A lysine sits in a loop between two helices of this helix-turn-helix protein from Chitinophaga, just past a glycine and a tyrosine. The protein, which may be one domain of something larger, was the target for an antibody Fv.

Target: MAGKKSEKLDQEYYKRLGKRIKDLRISAGYKNADFFAYDHGIGRSQYSEYERGKDMRLSTLRKLAVAHGITVDVLLKGLA

Starting Fv: VH: QVQLQQSGPELVRPGASVKMSCKASGYNFIFNGMHWVKQRPGQALEWIGMIHTRSGRTTLNQKFRGKATLNVDKSSNTAYMQLSSLTSEDSAVYYCARSFQGLNYWGQGTTLTVSS VL: DIQMTQSPASLSASVGETVTITCRASENIEEYLTWYQQKQGKSPQLLVYNANKLAEGVPSRFSGSGSGTQFSLKINSLQPEDFGGYFCQHSKDTPRTFGGGTKLEVK

Predicted complex (target, then binder):
């Protein structure tokens, strides 16, 4: 019971993060997610999954922050 | 602090070409795309295109294909736009703007006057 | 191309009034709608991104709303510095088309 509620809260957070990184990609001028992933050294199939709420490694999170010229704390601000 | 410094006003004759610049400072130039926008006096803004400053990949409004060419020089943190085959319709103020959550910083504009 | 129809083209109002400017997209643009303010002789300045998120430093009397094809910018309790031009822009697709603009003038 408690583990099921915790998993749901985690998934909701990952979806909010995925939406954030999609919004940032669109703002950066990348209509095509594959071009964004290619230009920033992120696996193309993995990247589309991150936008949809897949959990990611810290190293990927740092790449996304660098790709947008921000720090990780700025990338995550307001998602909790 | 982010600044976009554009080159000075240009007065040119029809048929000529012009190249304007937009020098960026206060952020890492290769992280944000650079957009170019046209505004004729008293008119709406018109999106020309953008350049992904890291890769050099461009996306142009089809209306400006053959008219505008976008480039960057990463070593000087400068974006360039060349306009060719100038006519009086090209007389306008041209802005560069940095893209991050919208066009959040704009240059001061370069005024182009095309006169016979 | 996605067309942005902005209305009204001009609007007269007094300090302290509340005004609403609208922007309609010819296609679904989700929330990828941005509002700019441009004062006479100056560069545009970002007000709202992603339909309803205020840019840094923008007063809370500004608010954006809408999604899909219908969007609004509301300015509560107009201040003297709020008079000027307002433009919407979509970022859903290429070209990133602007609306025709709204000139907000003091009555």

All structures, and every verdict on whether binding rose, fell or held, were computed rather than measured. Numbering runs sequentially along each chain. Antibody residues are labelled heavy or light, and each variant was compared with the parent, the best design up to that point.

Introduced into the starting Fv, heavy G102N with light E31P, Y32E and N50S was a predicted setback for binding. Neither design settled into a reliable position on the target, so contacts could not explain the difference.

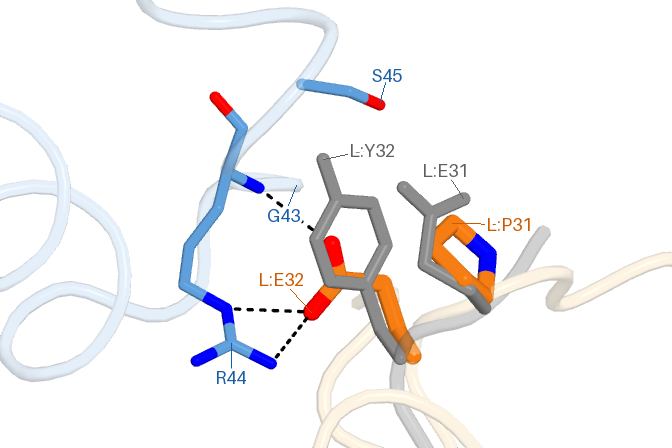
Light Y32E and E31P near target G43, R44 and S45, with the old binder laid onto the new pose, old side chains in gray, new ones in orange and target residues in blue. The close-ups each come from a single predicted structure, whose polar contacts are dashed; only those that persist from model to model count as bonds in the text.

After heavy R57Y, the Fv showed a loss in computed affinity. This traded a positive charge in CDR-H2 for an aromatic ring, but the docking remained too uncertain to say why that mattered.

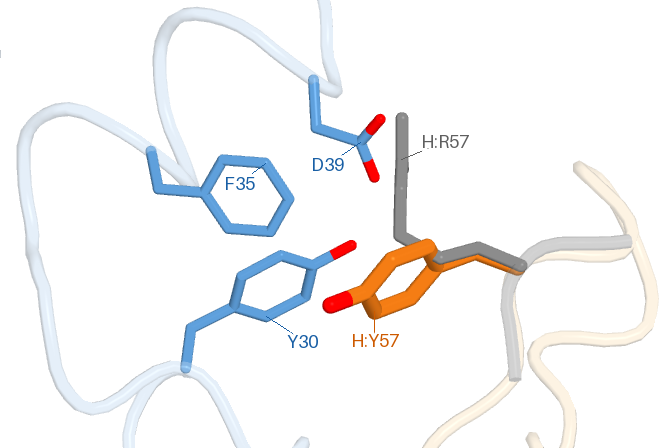
Heavy R57Y near target Y30, F35 and D39, with the old binder laid onto the new pose.

What heavy T53P did to modelled binding was strengthen it, and this variant became the parent. The Fv now took up a credible pose, although the proline made no lasting contact with the target. Proline restricts the backbone, so it may have helped by shaping CDR-H2.

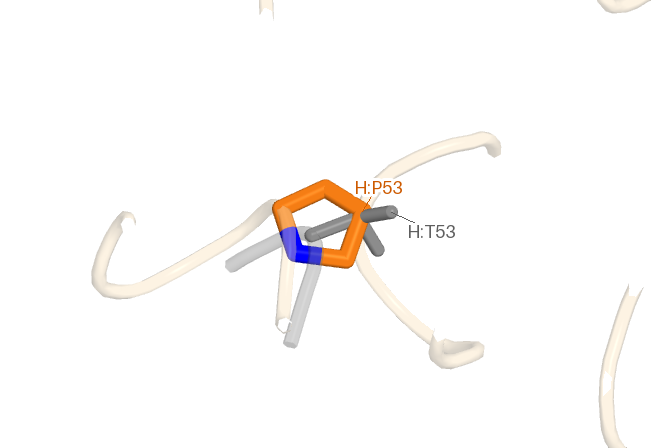
Heavy T53P, with no target residue close enough to draw.

With heavy F31A, M50A and R57A and light D93F in place, predicted binding was weaker. In the parent, heavy F31 lay against target V66 and G69, and heavy M50 against target G29. Heavy R57 rested on target F35 and formed a salt bridge with target D39, while light D93 paired with the loop lysine, target K31. Removing so much bulk and charge together probably explains why the pose became uncertain again.

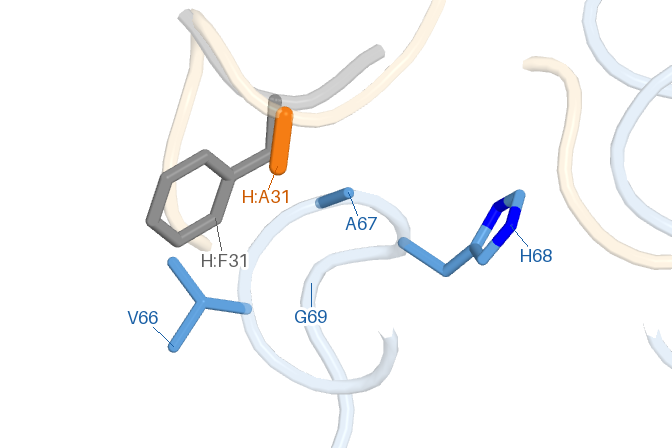
Heavy F31A beside target V66, A67, H68 and G69.

Our model estimated that heavy F31V with S55K boosted binding, and both were kept. The smaller valine in CDR-H1 touched target H68 and G69 instead of V66 and G69. Heavy K55 lay against target D39, where serine had made a hydrogen bond, and heavy R54 gained a hydrogen bond to target H40. Extra positive charge near an aspartate may have helped offset the CDR-H3 contacts lost at target L24 and S27.

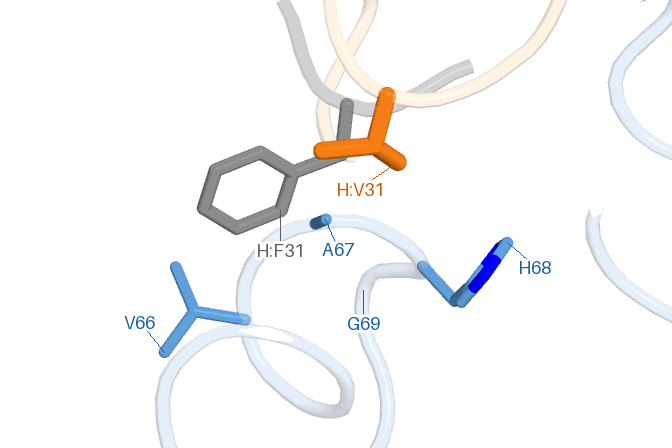
Heavy F31V beside target V66, A67, H68 and G69.

Heavy F100Y with light T94F and R96E was a large improvement in predicted binding, and all three were carried forward. Heavy Y100 reached target I70 as well as L24. In CDR-L3, light F94 covered target G29 and K31, where threonine had only grazed the lysine. Light R96 had hydrogen-bonded to the backbone of target I26, whereas light E96 formed a salt bridge with target K31, which light D93 gave up. The backbone of light S91 also bonded to that lysine. A ring beside its hydrocarbon stem and an acid at its tip plausibly suited it well, though the mutations shared the credit.

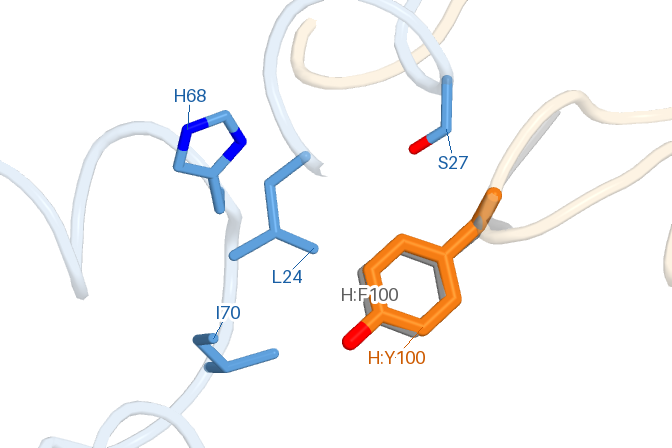
Heavy F100Y with target L24, S27, H68 and I70.

After heavy V31L and S99H with light E30P and Y32A, computed affinity fell below the parent's. CDR-L1 lost the salt bridge from light E30 to target K22, along with the tyrosine's hydrogen bond to target D23 and its packing on target D23 and I26. Heavy L31 shifted from target H68 and G69 to A67. Heavy H99 bonded to the backbone of target A28 rather than S27, and heavy G33 lost its own backbone bond to A28. New CDR-H2 hydrogen bonds apparently could not compensate.

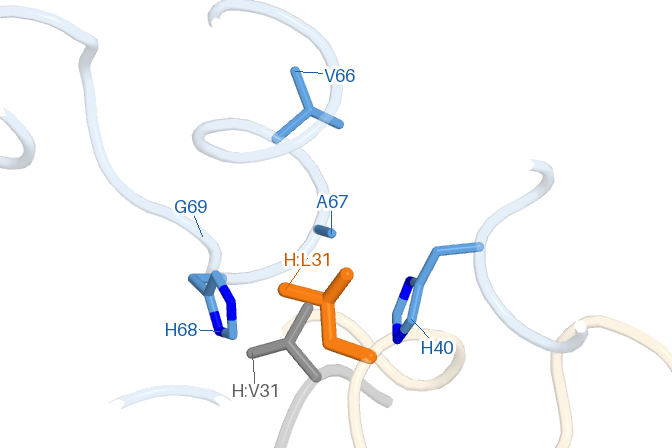
Heavy V31L with target H40, V66, A67, H68 and G69.

Heavy R54K with light E31D, N52K and S91I strengthened modelled binding, giving a new parent. Light I91 added packing on target I26 and S27 while keeping its backbone bond to target K31, a plausible source of the gain. Heavy K54 lay against target D39 and H40, without the arginine's hydrogen bond. Light D31 preserved a salt bridge to target K19, still close to the like-charged target D23, and light K52 made no steady contact. Nearby, light N50 gained packing on target D23, while light K53 came near the like-charged target R20.

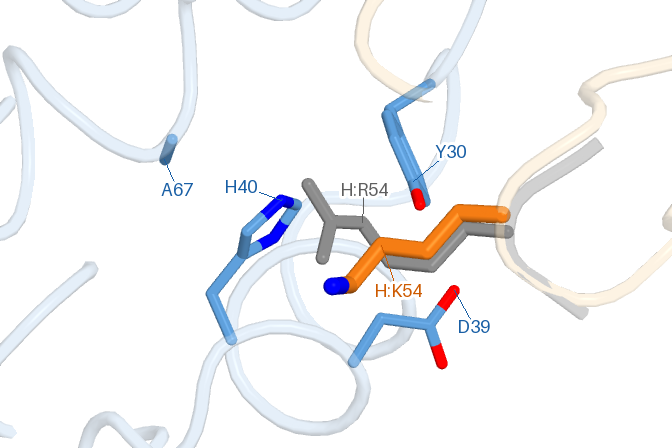
Heavy R54K with target Y30, D39, H40 and A67.

With light I91S and F94S, binding was predicted to be weaker than the parent's. Light S91 kept the backbone bond but lost the packing on target I26 and S27, and light S94 left target G29 and hardly reached K31. Serines seemed too small to cover this surface.

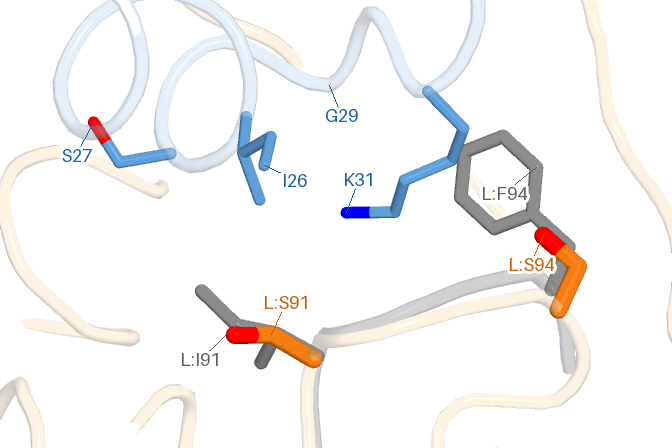
Light I91S and F94S with target I26, S27, G29 and K31.

Our model estimated that light D93N left binding about the same, so the parent stayed. Both side chains only brushed target K31. With light E96 supplying the salt bridge, this charge appeared dispensable.

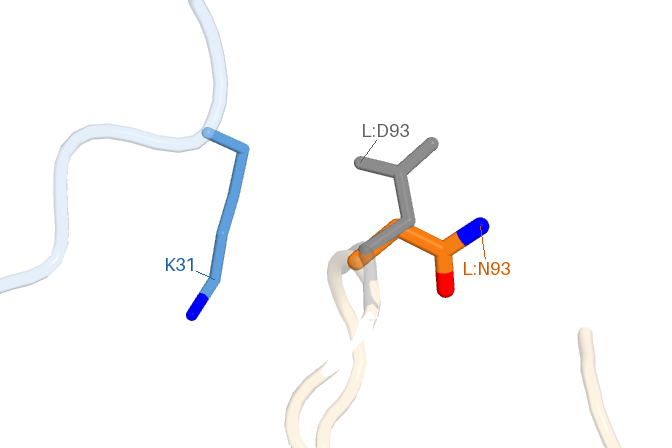
Light D93N beside target K31.

Heavy V31F with light F94E and E96Q was a setback for computed binding. Heavy F31 touched target H68 and G69 but missed A67, which the valine reached in this parent. Light E94 lost target G29, and light Q96 lost its hold on target K31. Light D93 resumed its salt bridge to that lysine, but backbone bonds from heavy G33 and light I91 disappeared. Simply having acids near the lysine did not seem to be enough.

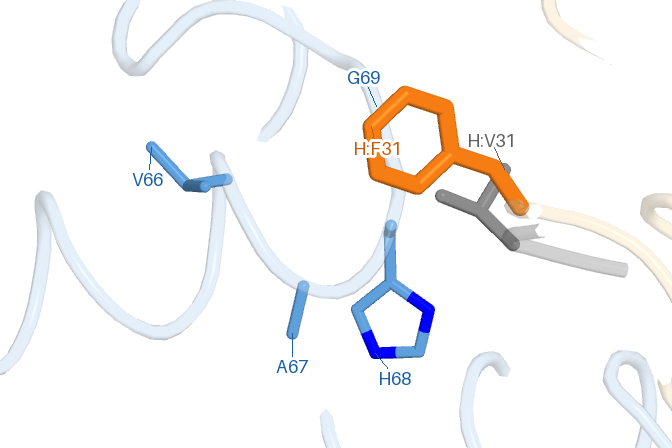
Heavy V31F beside target V66, A67, H68 and G69.

After heavy K54I and K55N, the Fv showed a large loss in predicted affinity. Heavy I54 only skimmed target Y30, D39 and H40, although heavy N55 did hydrogen-bond to D39. Heavy R57 slipped off target F35, and heavy G33 lost its bond to target A28. The lysines' length and positive charge probably suited this acidic spot.

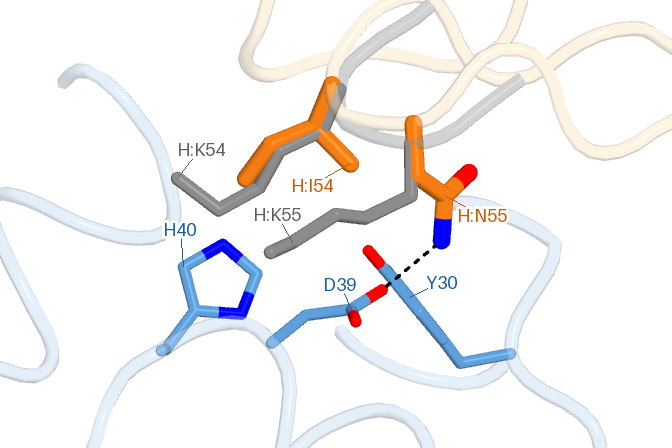
Heavy K54I and K55N with target Y30, D39 and H40.

Light D93E left modelled binding essentially as it was, and was not kept. Even the longer acid made only glancing contact with target K31.

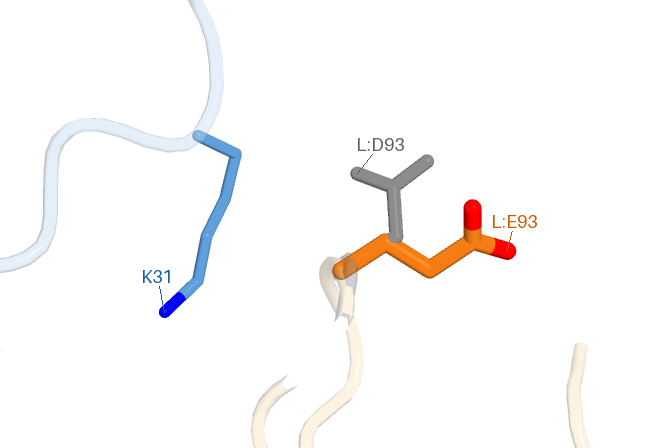
Light D93E beside target K31.

With heavy R57F and S99R and light E30K and E96N, predicted binding was far weaker, and no dependable pose remained. The parent's side chains had made salt bridges to target D39, K22 and K31 and, from heavy S99, a hydrogen bond to the backbone of target S27. Stripping these out, and putting a lysine where an acid had faced target K22, likely undid the charge match across both chains.

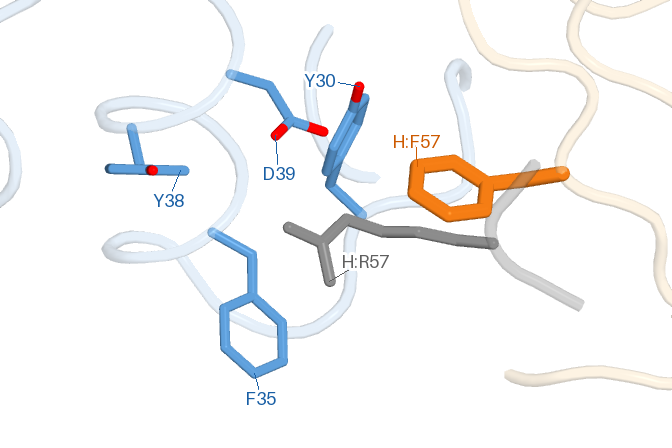
Heavy R57F with target Y30, F35, Y38 and D39.

Our model estimated that heavy N32A and S99Y with light Y32W and D93P sharply diminished binding. Heavy A32 lost a faint contact with target A28. Light W32 kept the hydrogen bond to target D23 and packed on target K22 and I26, and light P93 met target I26 and K31. However, heavy Y99 merely leaned on target S27, and the hydrogen bonds to it from heavy positions 99 and 101 vanished, as did the salt bridge from light E30. The added bulk may have displaced these polar contacts.

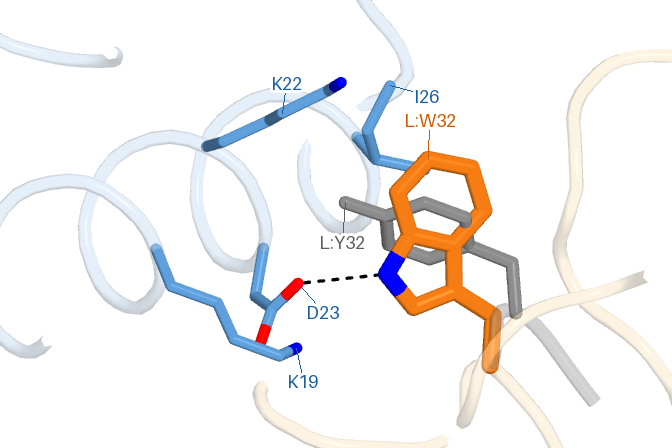
Light Y32W with target K19, K22, D23 and I26.

Heavy S99Y and Y100F with light D31E and F94S was a major setback for predicted binding. Heavy Y99 again replaced a hydrogen bond to target S27 with packing, and heavy F100 touched target L24 but not I70. Light S94 largely uncovered target G29 and K31, while light E31 kept the salt bridge to target K19. The lost bond and lost packing were the likeliest causes.

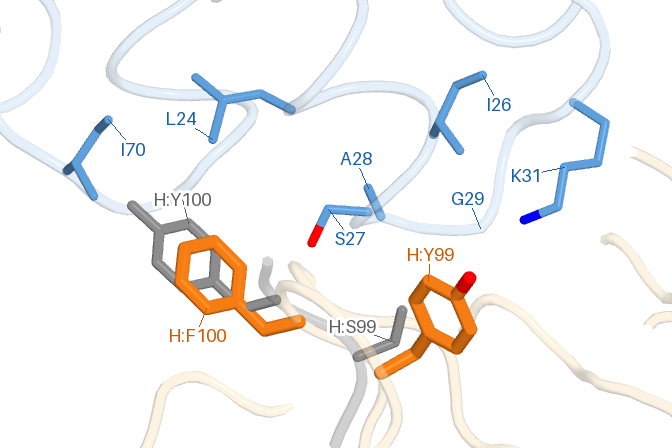
Heavy Y100F and S99Y with target L24, I26, S27, A28, G29, K31 and I70.

After light F94L, computed affinity dropped. Leucine still lay against target K31 but no longer reached target G29. Made alone, this mutation suggested that being hydrophobic was not enough here, and that the broad ring helped by spanning both residues.

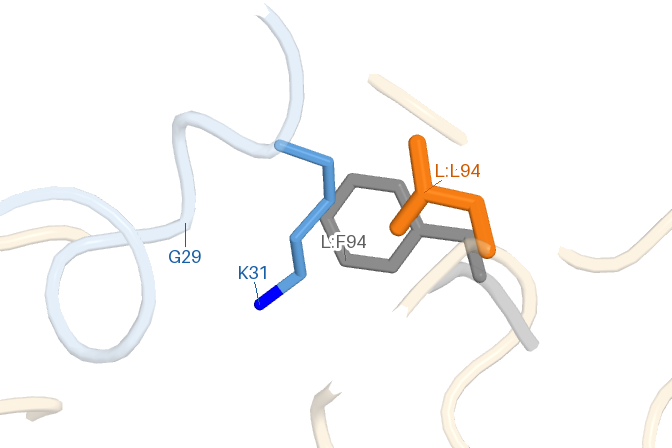
Light F94L with target G29 and K31.

Heavy Y100F by itself left modelled binding about unchanged, and the parent stayed. Phenylalanine packed on target L24 and I70 just as tyrosine had. The hydroxyl therefore seemed to add little, which points to the light-chain mutations for the earlier gain that included heavy F100Y.

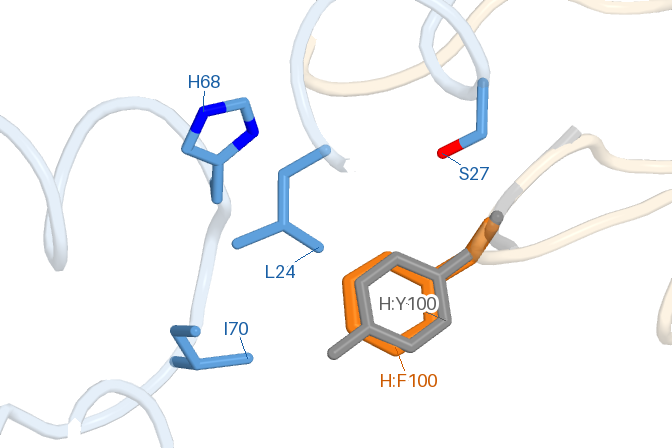
Heavy Y100F with target L24, S27, H68 and I70.

The best design overall carried heavy F31V, T53P, R54K, S55K and F100Y with light E31D, N52K, S91I, T94F and R96E. It had a confidently modelled interface and was predicted to bind far better than the starting Fv.

Final Fv: VH: QVQLQQSGPELVRPGASVKMSCKASGYNFIVNGMHWVKQRPGQALEWIGMIHPKKGRTTLNQKFRGKATLNVDKSSNTAYMQLSSLTSEDSAVYYCARSYQGLNYWGQGTTLTVSS VL: DIQMTQSPASLSASVGETVTITCRASENIEDYLTWYQQKQGKSPQLLVYNAKKLAEGVPSRFSGSGSGTQFSLKINSLQPEDFGGYFCQHIKDFPETFGGGTKLEVK

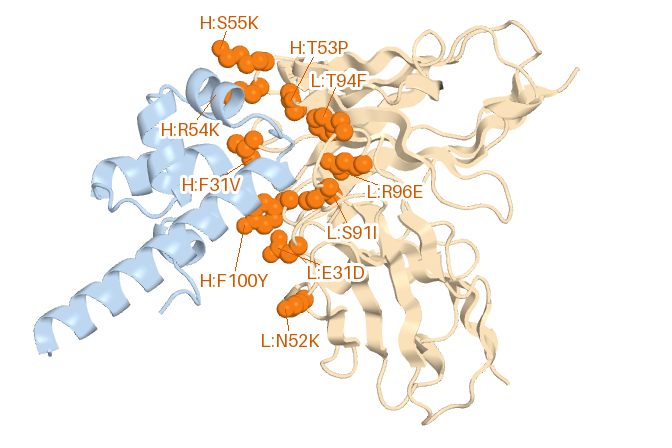
The final complex, with the target in pale blue, the binder in pale orange and side chains that differ from the start as orange spheres.

The predictions favor a binder that surrounds target K31 and covers the stretch just before it: an aromatic ring at light 94 over target G29 and K31, an acid at light 96, and a hydrophobic side chain at light 91 against target I26 and S27. Light 93 accepts aspartate, asparagine or glutamate. On the heavy chain, they favor proline at 53, long positive side chains at 54, 55 and 57 around target D39, a compact valine at 31, serine at 99 to bond with the backbone of target S27, and either tyrosine or phenylalanine at 100 against target L24 and I70. In CDR-L1, acids at light 30 and 31 match target K22 and K19, with tyrosine at light 32 meeting target D23 and I26.

The predictions argue against shrinking light 94, enlarging heavy 99, removing the CDR-H2 lysines or giving up the salt bridges. Of those warnings, only the one for light 94 rests on a mutation made alone in a well-docked parent; the others are inferred from groups of mutations.